The starting design is a three-helix, 63-residue minibinder against sirohydrochlorin cobaltochelatase from Planctomycetota.

Target sequence: MTTDPTVGVVLVDHGSRREESNAMLLEVAAMFAQSSPYTIIEPAHMELAEPTLQTAFDRCIARGAEQIVVHPYFLLPGNHSREDIPRLAAEAAARRPDVPYVVTEPLGLHPLLGQVIRDRIAAALAENS

Starting binder: MSRKEELIERAKGLIRRDLEVKGRGEQAPERAERAARRHRKYSEEQLEEEVAILAEELREAEQ

All structures here are models, and every gain, loss or lack of change is computed rather than measured.

Binder helix 3 lies along the target helix carrying Asp58, Arg59, Ala62 and Arg63. Helix 2 reaches the target's N-terminus and Glu66, while helix 1 meets target Thr39 and Arg63. Each step modifies the baseline, meaning the best design so far.

## Step 1: Glu30Thr

Glu30Thr is predicted to be harmful. Binder Glu30, on helix 2, hydrogen-bonds to target Thr3, and the shorter threonine may not reach that far. The variant cannot be placed reliably, so its contacts are unknown.

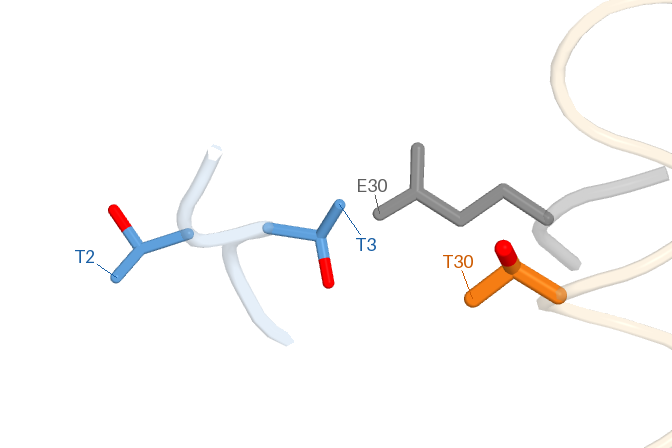
Glu30Thr near target Thr2 and Thr3, with the old side chain gray, the new one orange and target residues blue. Dashes in these pictures mark polar contacts in a single prediction; some don't hold up in repeat predictions, and the text doesn't count them.

## Step 2: Arg34Gln/Arg38Phe

Arg34Gln/Arg38Phe gives a poorer predicted binder. Binder Arg34 hydrogen-bonds to target Thr3 and the Asp4 backbone and pairs with Glu66, while binder Arg38 bonds to the target's Ile61 backbone. Removing both charges may loosen helix 2, but the new pose is uncertain and neither mutation can be singled out.

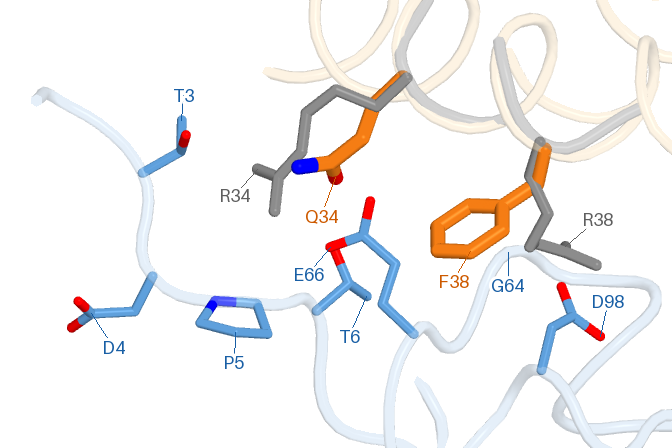
Arg34Gln/Arg38Phe overlaid on the baseline pose, near target Thr3, Asp4, Glu66 and Asp98.

## Step 3: Tyr42Gln/Ile53Arg

Tyr42Gln/Ile53Arg is expected to reduce affinity. Tyr42, in a binder loop, rests against target Arg96 and Asp98, and binder Ile53 covers target Asp58, Arg59 and Ala62. No dependable pose emerges, perhaps because flexible polar groups replace both packing side chains.

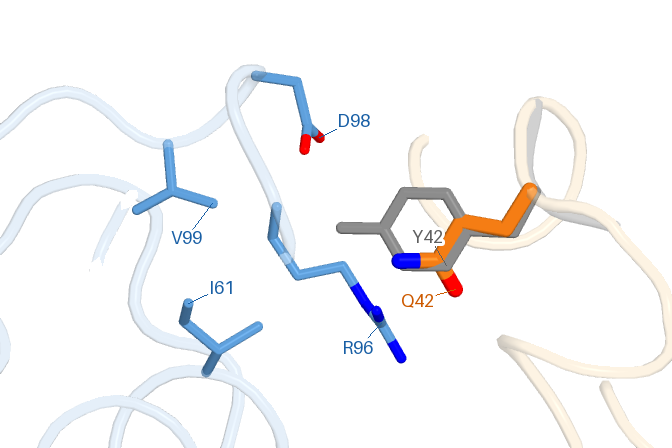
Tyr42Gln overlaid on the baseline pose, beside target Ile61, Arg96 and Asp98.

## Step 4: Glu49Asp

Glu49Asp makes a poorer predicted binder. Binder Glu49, on helix 3, forms salt bridges with target Arg95 and Arg96. Aspartate keeps the charge but is one carbon shorter, so reach may be the problem, though the modelled complex is too uncertain to tell.

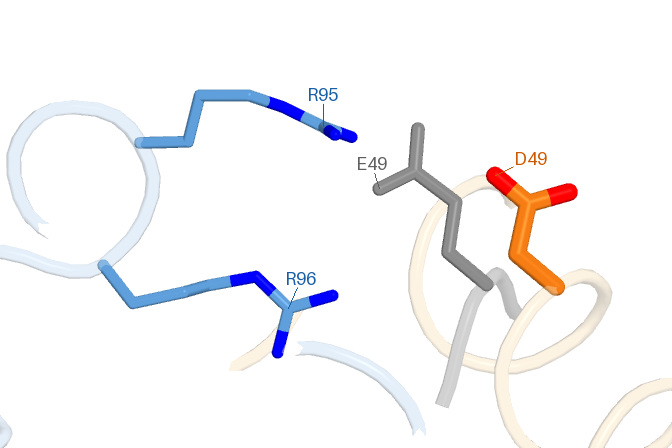
Glu49Asp beside target Arg95 and Arg96.

## Step 5: Glu50Ala

Glu50Ala is expected to enhance affinity greatly. The helix 3 glutamate lies against target Ala62, bonds to its backbone and pairs with target Arg96, whereas alanine only grazes Ala62. Binder His39 and Tyr42 now hydrogen-bond to that backbone, although binder Asp18, Arg38 and Tyr42 each lose a polar contact.

A plausible reading is that glutamate is too large, and too costly to strip of water, for this close approach. Ala50 enters the baseline.

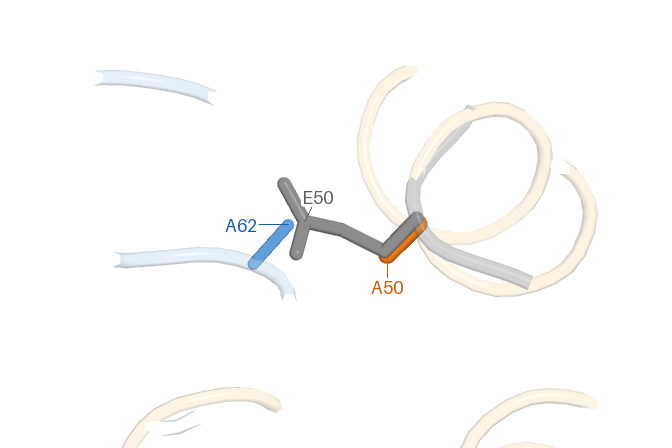
Glu50Ala at target Ala62, with the old binder overlaid on the new pose.

## Step 6: Arg24Glu/Arg34Lys

Arg24Glu/Arg34Lys is predicted to be very harmful. Binder Arg24 bonds to the target backbone at Ser36 and Pro37, whereas glutamate finds no lasting partner. Binder Arg34 engages target Thr3, Asp4, Thr6 and Glu66, of which lysine keeps only Thr6, and the binder shifts. Either site may miss arginine's multiple hydrogen-bond donors.

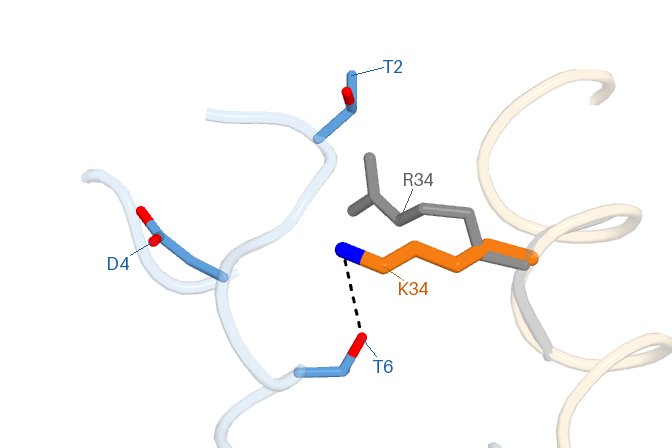
Arg34Lys near target Thr2, Asp4 and Thr6, with the old binder overlaid on the new pose.

## Step 7: Arg34Pro

Arg34Pro yields a far poorer predicted binder. Proline cannot reproduce arginine's bonds to the target's N-terminus and Glu66, and it probably distorts helix 2 as well. The variant has no trustworthy placement.

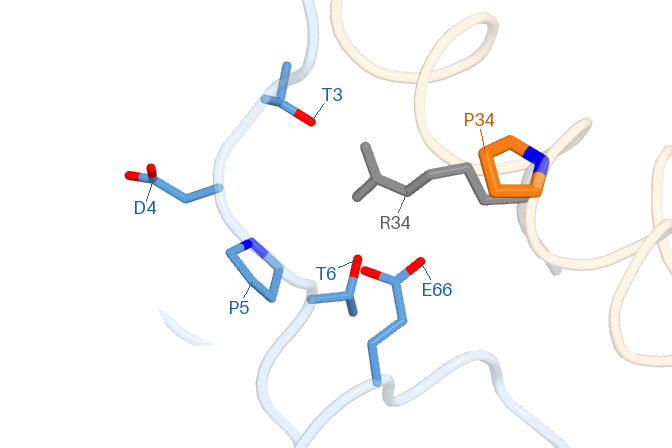
Arg34Pro overlaid on the baseline pose, near target Thr3, Asp4, Thr6 and Glu66.

## Step 8: Ile15Tyr/Glu57Asp

Ile15Tyr/Glu57Asp is predicted to be harmless, with no real gain. On helix 1, tyrosine leans on target Arg63, which isoleucine hardly reaches. Binder Asp57 keeps the salt bridge to Arg63 and adds one to target Arg59. However, the pose moves, and binder Leu19 and Lys22 lose contacts with target Thr39. These changes may cancel, and the baseline stands.

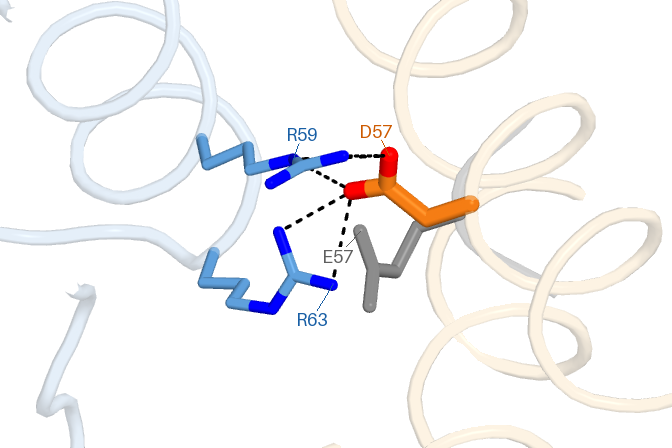
Glu57Asp beside target Arg59 and Arg63, with the old binder overlaid on the new pose.

## Step 9: Lys22His

Lys22His is expected to reduce affinity sharply. Binder Lys22, on helix 1, donates a hydrogen bond to the target's Thr39 backbone despite lying near the positive target Arg63. Histidine may be too short and rigid to substitute, though no reliable pose is available to check.

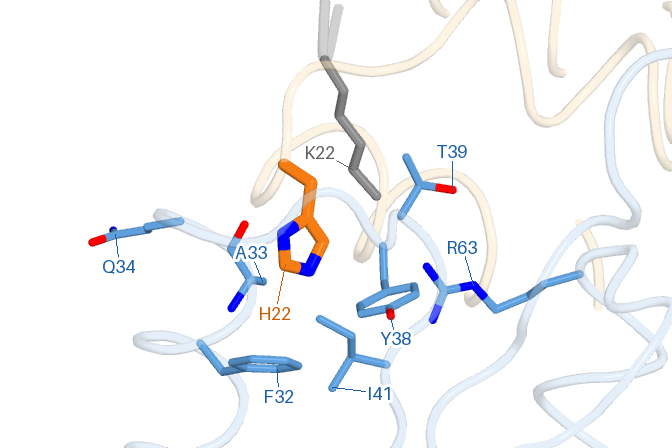
Lys22His overlaid on the baseline pose, near target Tyr38, Thr39 and Arg63.

## Step 10: Arg31Val

With Arg31Val, the design is a much poorer predicted binder. Binder Arg31 hydrogen-bonds to target Thr6 and Thr39. Valine has no side-chain donors and suits helices less well, and either drawback could explain why the docking becomes uncertain.

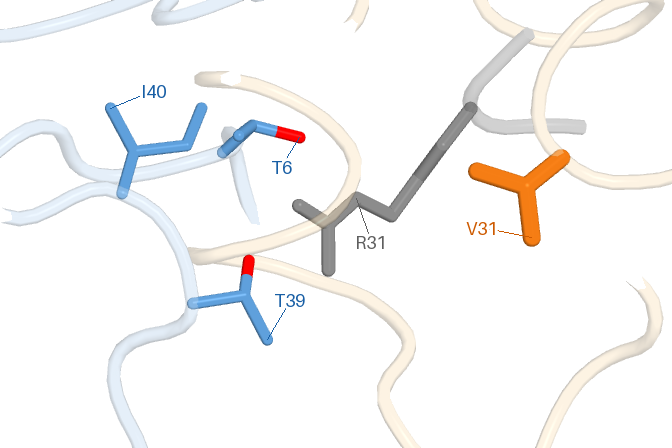
Arg31Val overlaid on the baseline pose, near target Thr6, Thr39 and Ile40.

## Step 11: Lys41Arg/Ala50Gly

Lys41Arg/Ala50Gly is predicted to be strongly harmful. Arginine turns a faint contact with target Asp98 into a salt bridge, and glycine, like alanine, only brushes target Ala62. Binder Lys22 and Tyr42 lose their bonds to the target backbone. The mutated residues' own contacts do not explain the drop, though glycine may destabilize helix 3.

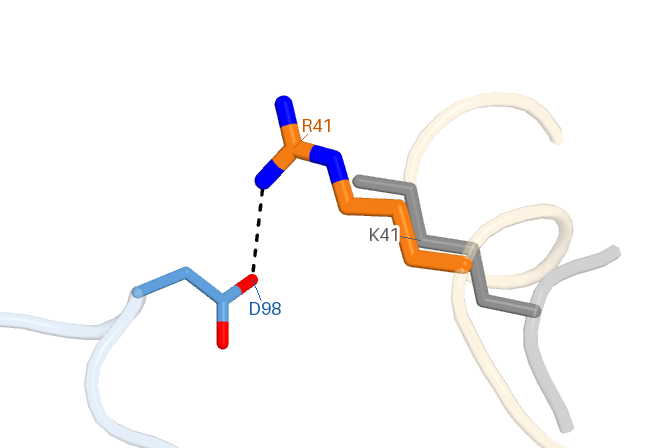
Lys41Arg beside target Asp98.

## Step 12: Glu49Tyr/Glu57Met

Glu49Tyr/Glu57Met produces a better predicted binder. Binder Glu49 has no stable partner in the current baseline, whereas tyrosine lies against target Asp58 and hydrogen-bonds to it and Arg95. Binder Met57 trades a salt bridge for packing along target Arg59 and Arg63, whose aliphatic stems can suit a nonpolar neighbour.

The binder shifts, losing helix 1 contacts with target Thr39 while its Arg38 settles against target Gly64 and Glu66. The mutations' contributions cannot be separated, and both join the baseline.

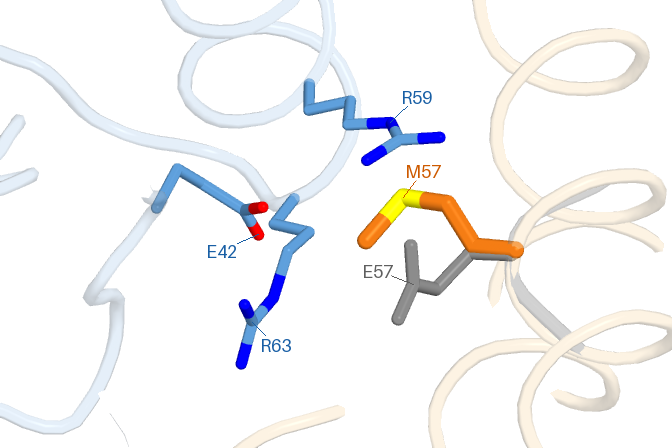
Glu57Met near target Glu42, Arg59 and Arg63, with the old binder overlaid on the new pose.

## Step 13: Tyr42Glu

Tyr42Glu is expected to reduce affinity. The binder's tyrosine sits against target Ile61 and Arg96 and bonds to the Ile61 backbone. Glutamate offers only a salt bridge to Arg96, apparently too little to replace the ring.

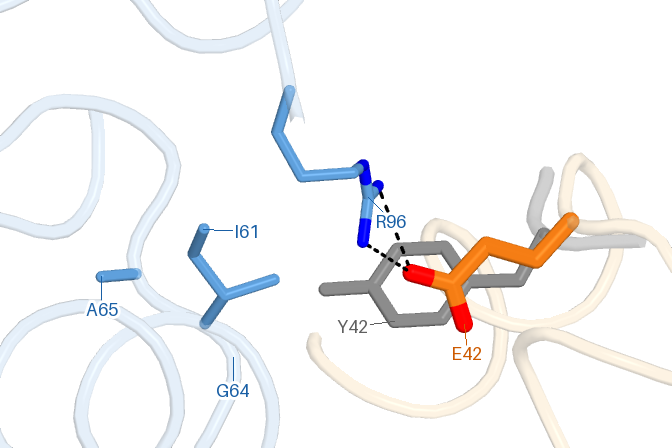
Tyr42Glu among target Ile61, Gly64, Ala65 and Arg96.

## Step 14: Ala50Leu/Leu54Trp

Ala50Leu/Leu54Trp gives a far poorer predicted binder. Binder Ala50 and Leu54 both now sit against target Ala62. Enlarging them together probably crowds the facing helices, and no convincing complex results.

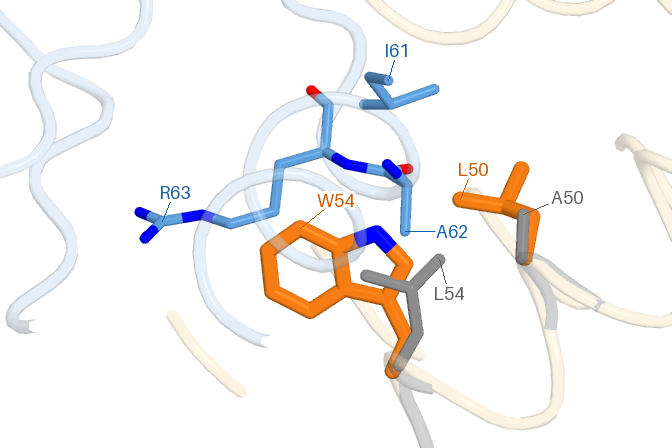
Ala50Leu/Leu54Trp overlaid on the baseline pose, against target Ile61, Ala62 and Arg63.

## Step 15: Tyr42Phe

Tyr42Phe is predicted to be helpful. Phenylalanine gives up the hydrogen bond to the target's Ile61 backbone but keeps the packing against Ile61 and Arg96. This suggests that the ring matters more than the hydroxyl. Phe42 passes into the baseline.

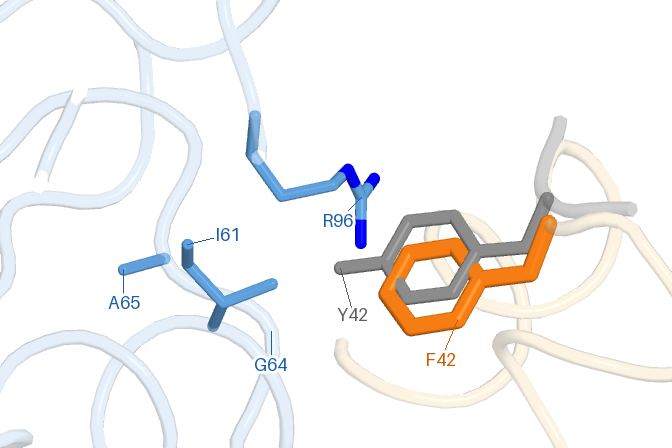
Tyr42Phe among target Ile61, Gly64, Ala65 and Arg96.

## Step 16: Arg10Glu/Phe42Tyr

Arg10Glu/Phe42Tyr is a poorer predicted binder. Binder position 10, on helix 1, makes no persistent target contact with either side chain, and tyrosine restores the bond to target Ile61. The loss fits a reversal of step 15, although the charge swap may contribute.

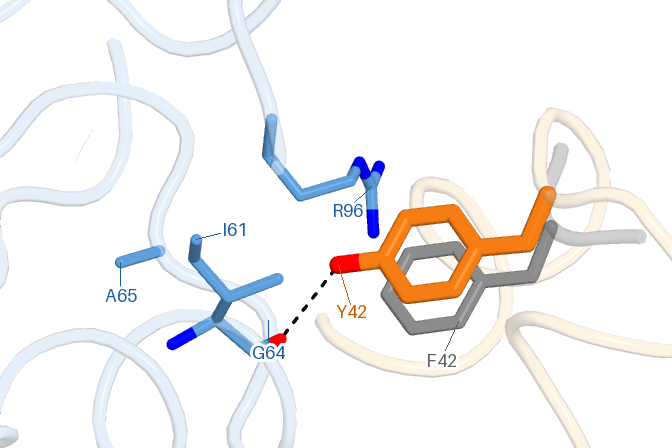
Phe42Tyr among target Ile61, Gly64, Ala65 and Arg96.

## Step 17: Arg38Val/Phe42Tyr

Arg38Val/Phe42Tyr is expected to enhance affinity. Valine keeps arginine's packing against target Gly64 and Glu66, giving up a salt bridge to target Asp98 but removing a positive charge near target Arg96. Binder Lys41 now pairs with target Glu66, and tyrosine again bonds to target Ile61.

This variant differs from the step 12 baseline only by Arg38Val, which points to valine as the source of the gain, perhaps through reduced repulsion. Both mutations are kept.

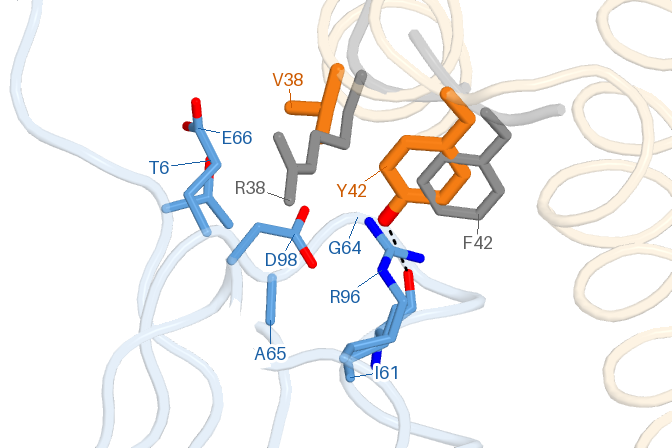
Arg38Val/Phe42Tyr near target Ile61, Gly64, Glu66, Arg96 and Asp98.

## The final design and what the target favors

The best design carries Arg38Val/Glu49Tyr/Glu50Ala/Glu57Met. It is a far better predicted binder than the start, with a confidently modelled interface.

Final binder: MSRKEELIERAKGLIRRDLEVKGRGEQAPERAERAARVHRKYSEEQLEYAVAILAEMLREAEQ

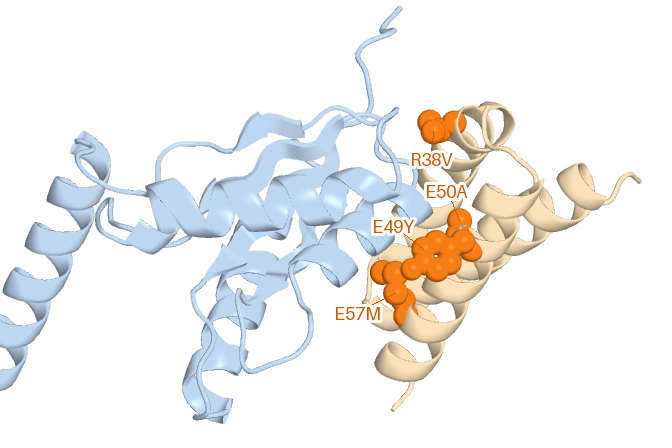
The final complex, with the target pale blue, the binder pale orange and side chains that differ from the start as orange spheres.

The predictions favor a close, largely nonpolar fit around target Ala62, made by a small alanine at binder position 50 alongside Ile53 and Leu54. Binder Tyr49 and Met57, favored as a pair, extend this face over target Asp58, Arg59, Arg63 and Arg95. Binder position 42 does best with an aromatic ring against target Ile61 and Arg96, and position 38 with a compact valine over target Gly64 and Glu66. Val38 combined with Phe42 remains untested.

Around this patch, the predictions favor keeping binder Arg31 and Arg34 as long hydrogen-bond donors to target Thr39, Asp4 and Thr6, and retaining binder Lys22. Binder His39, Lys41 and Glu60 add polar links to target Ala62, Glu66 and Arg59, respectively. On the binder, the models argue against glutamate at 42 or 50, aspartate at 49, threonine at 30 and proline at 34. Paired mutations also caution against glycine at 50 and added bulk at 50 and 54. Although this target surface is rich in arginine, the predictions often prefer a well-fitting neutral side chain to a salt bridge.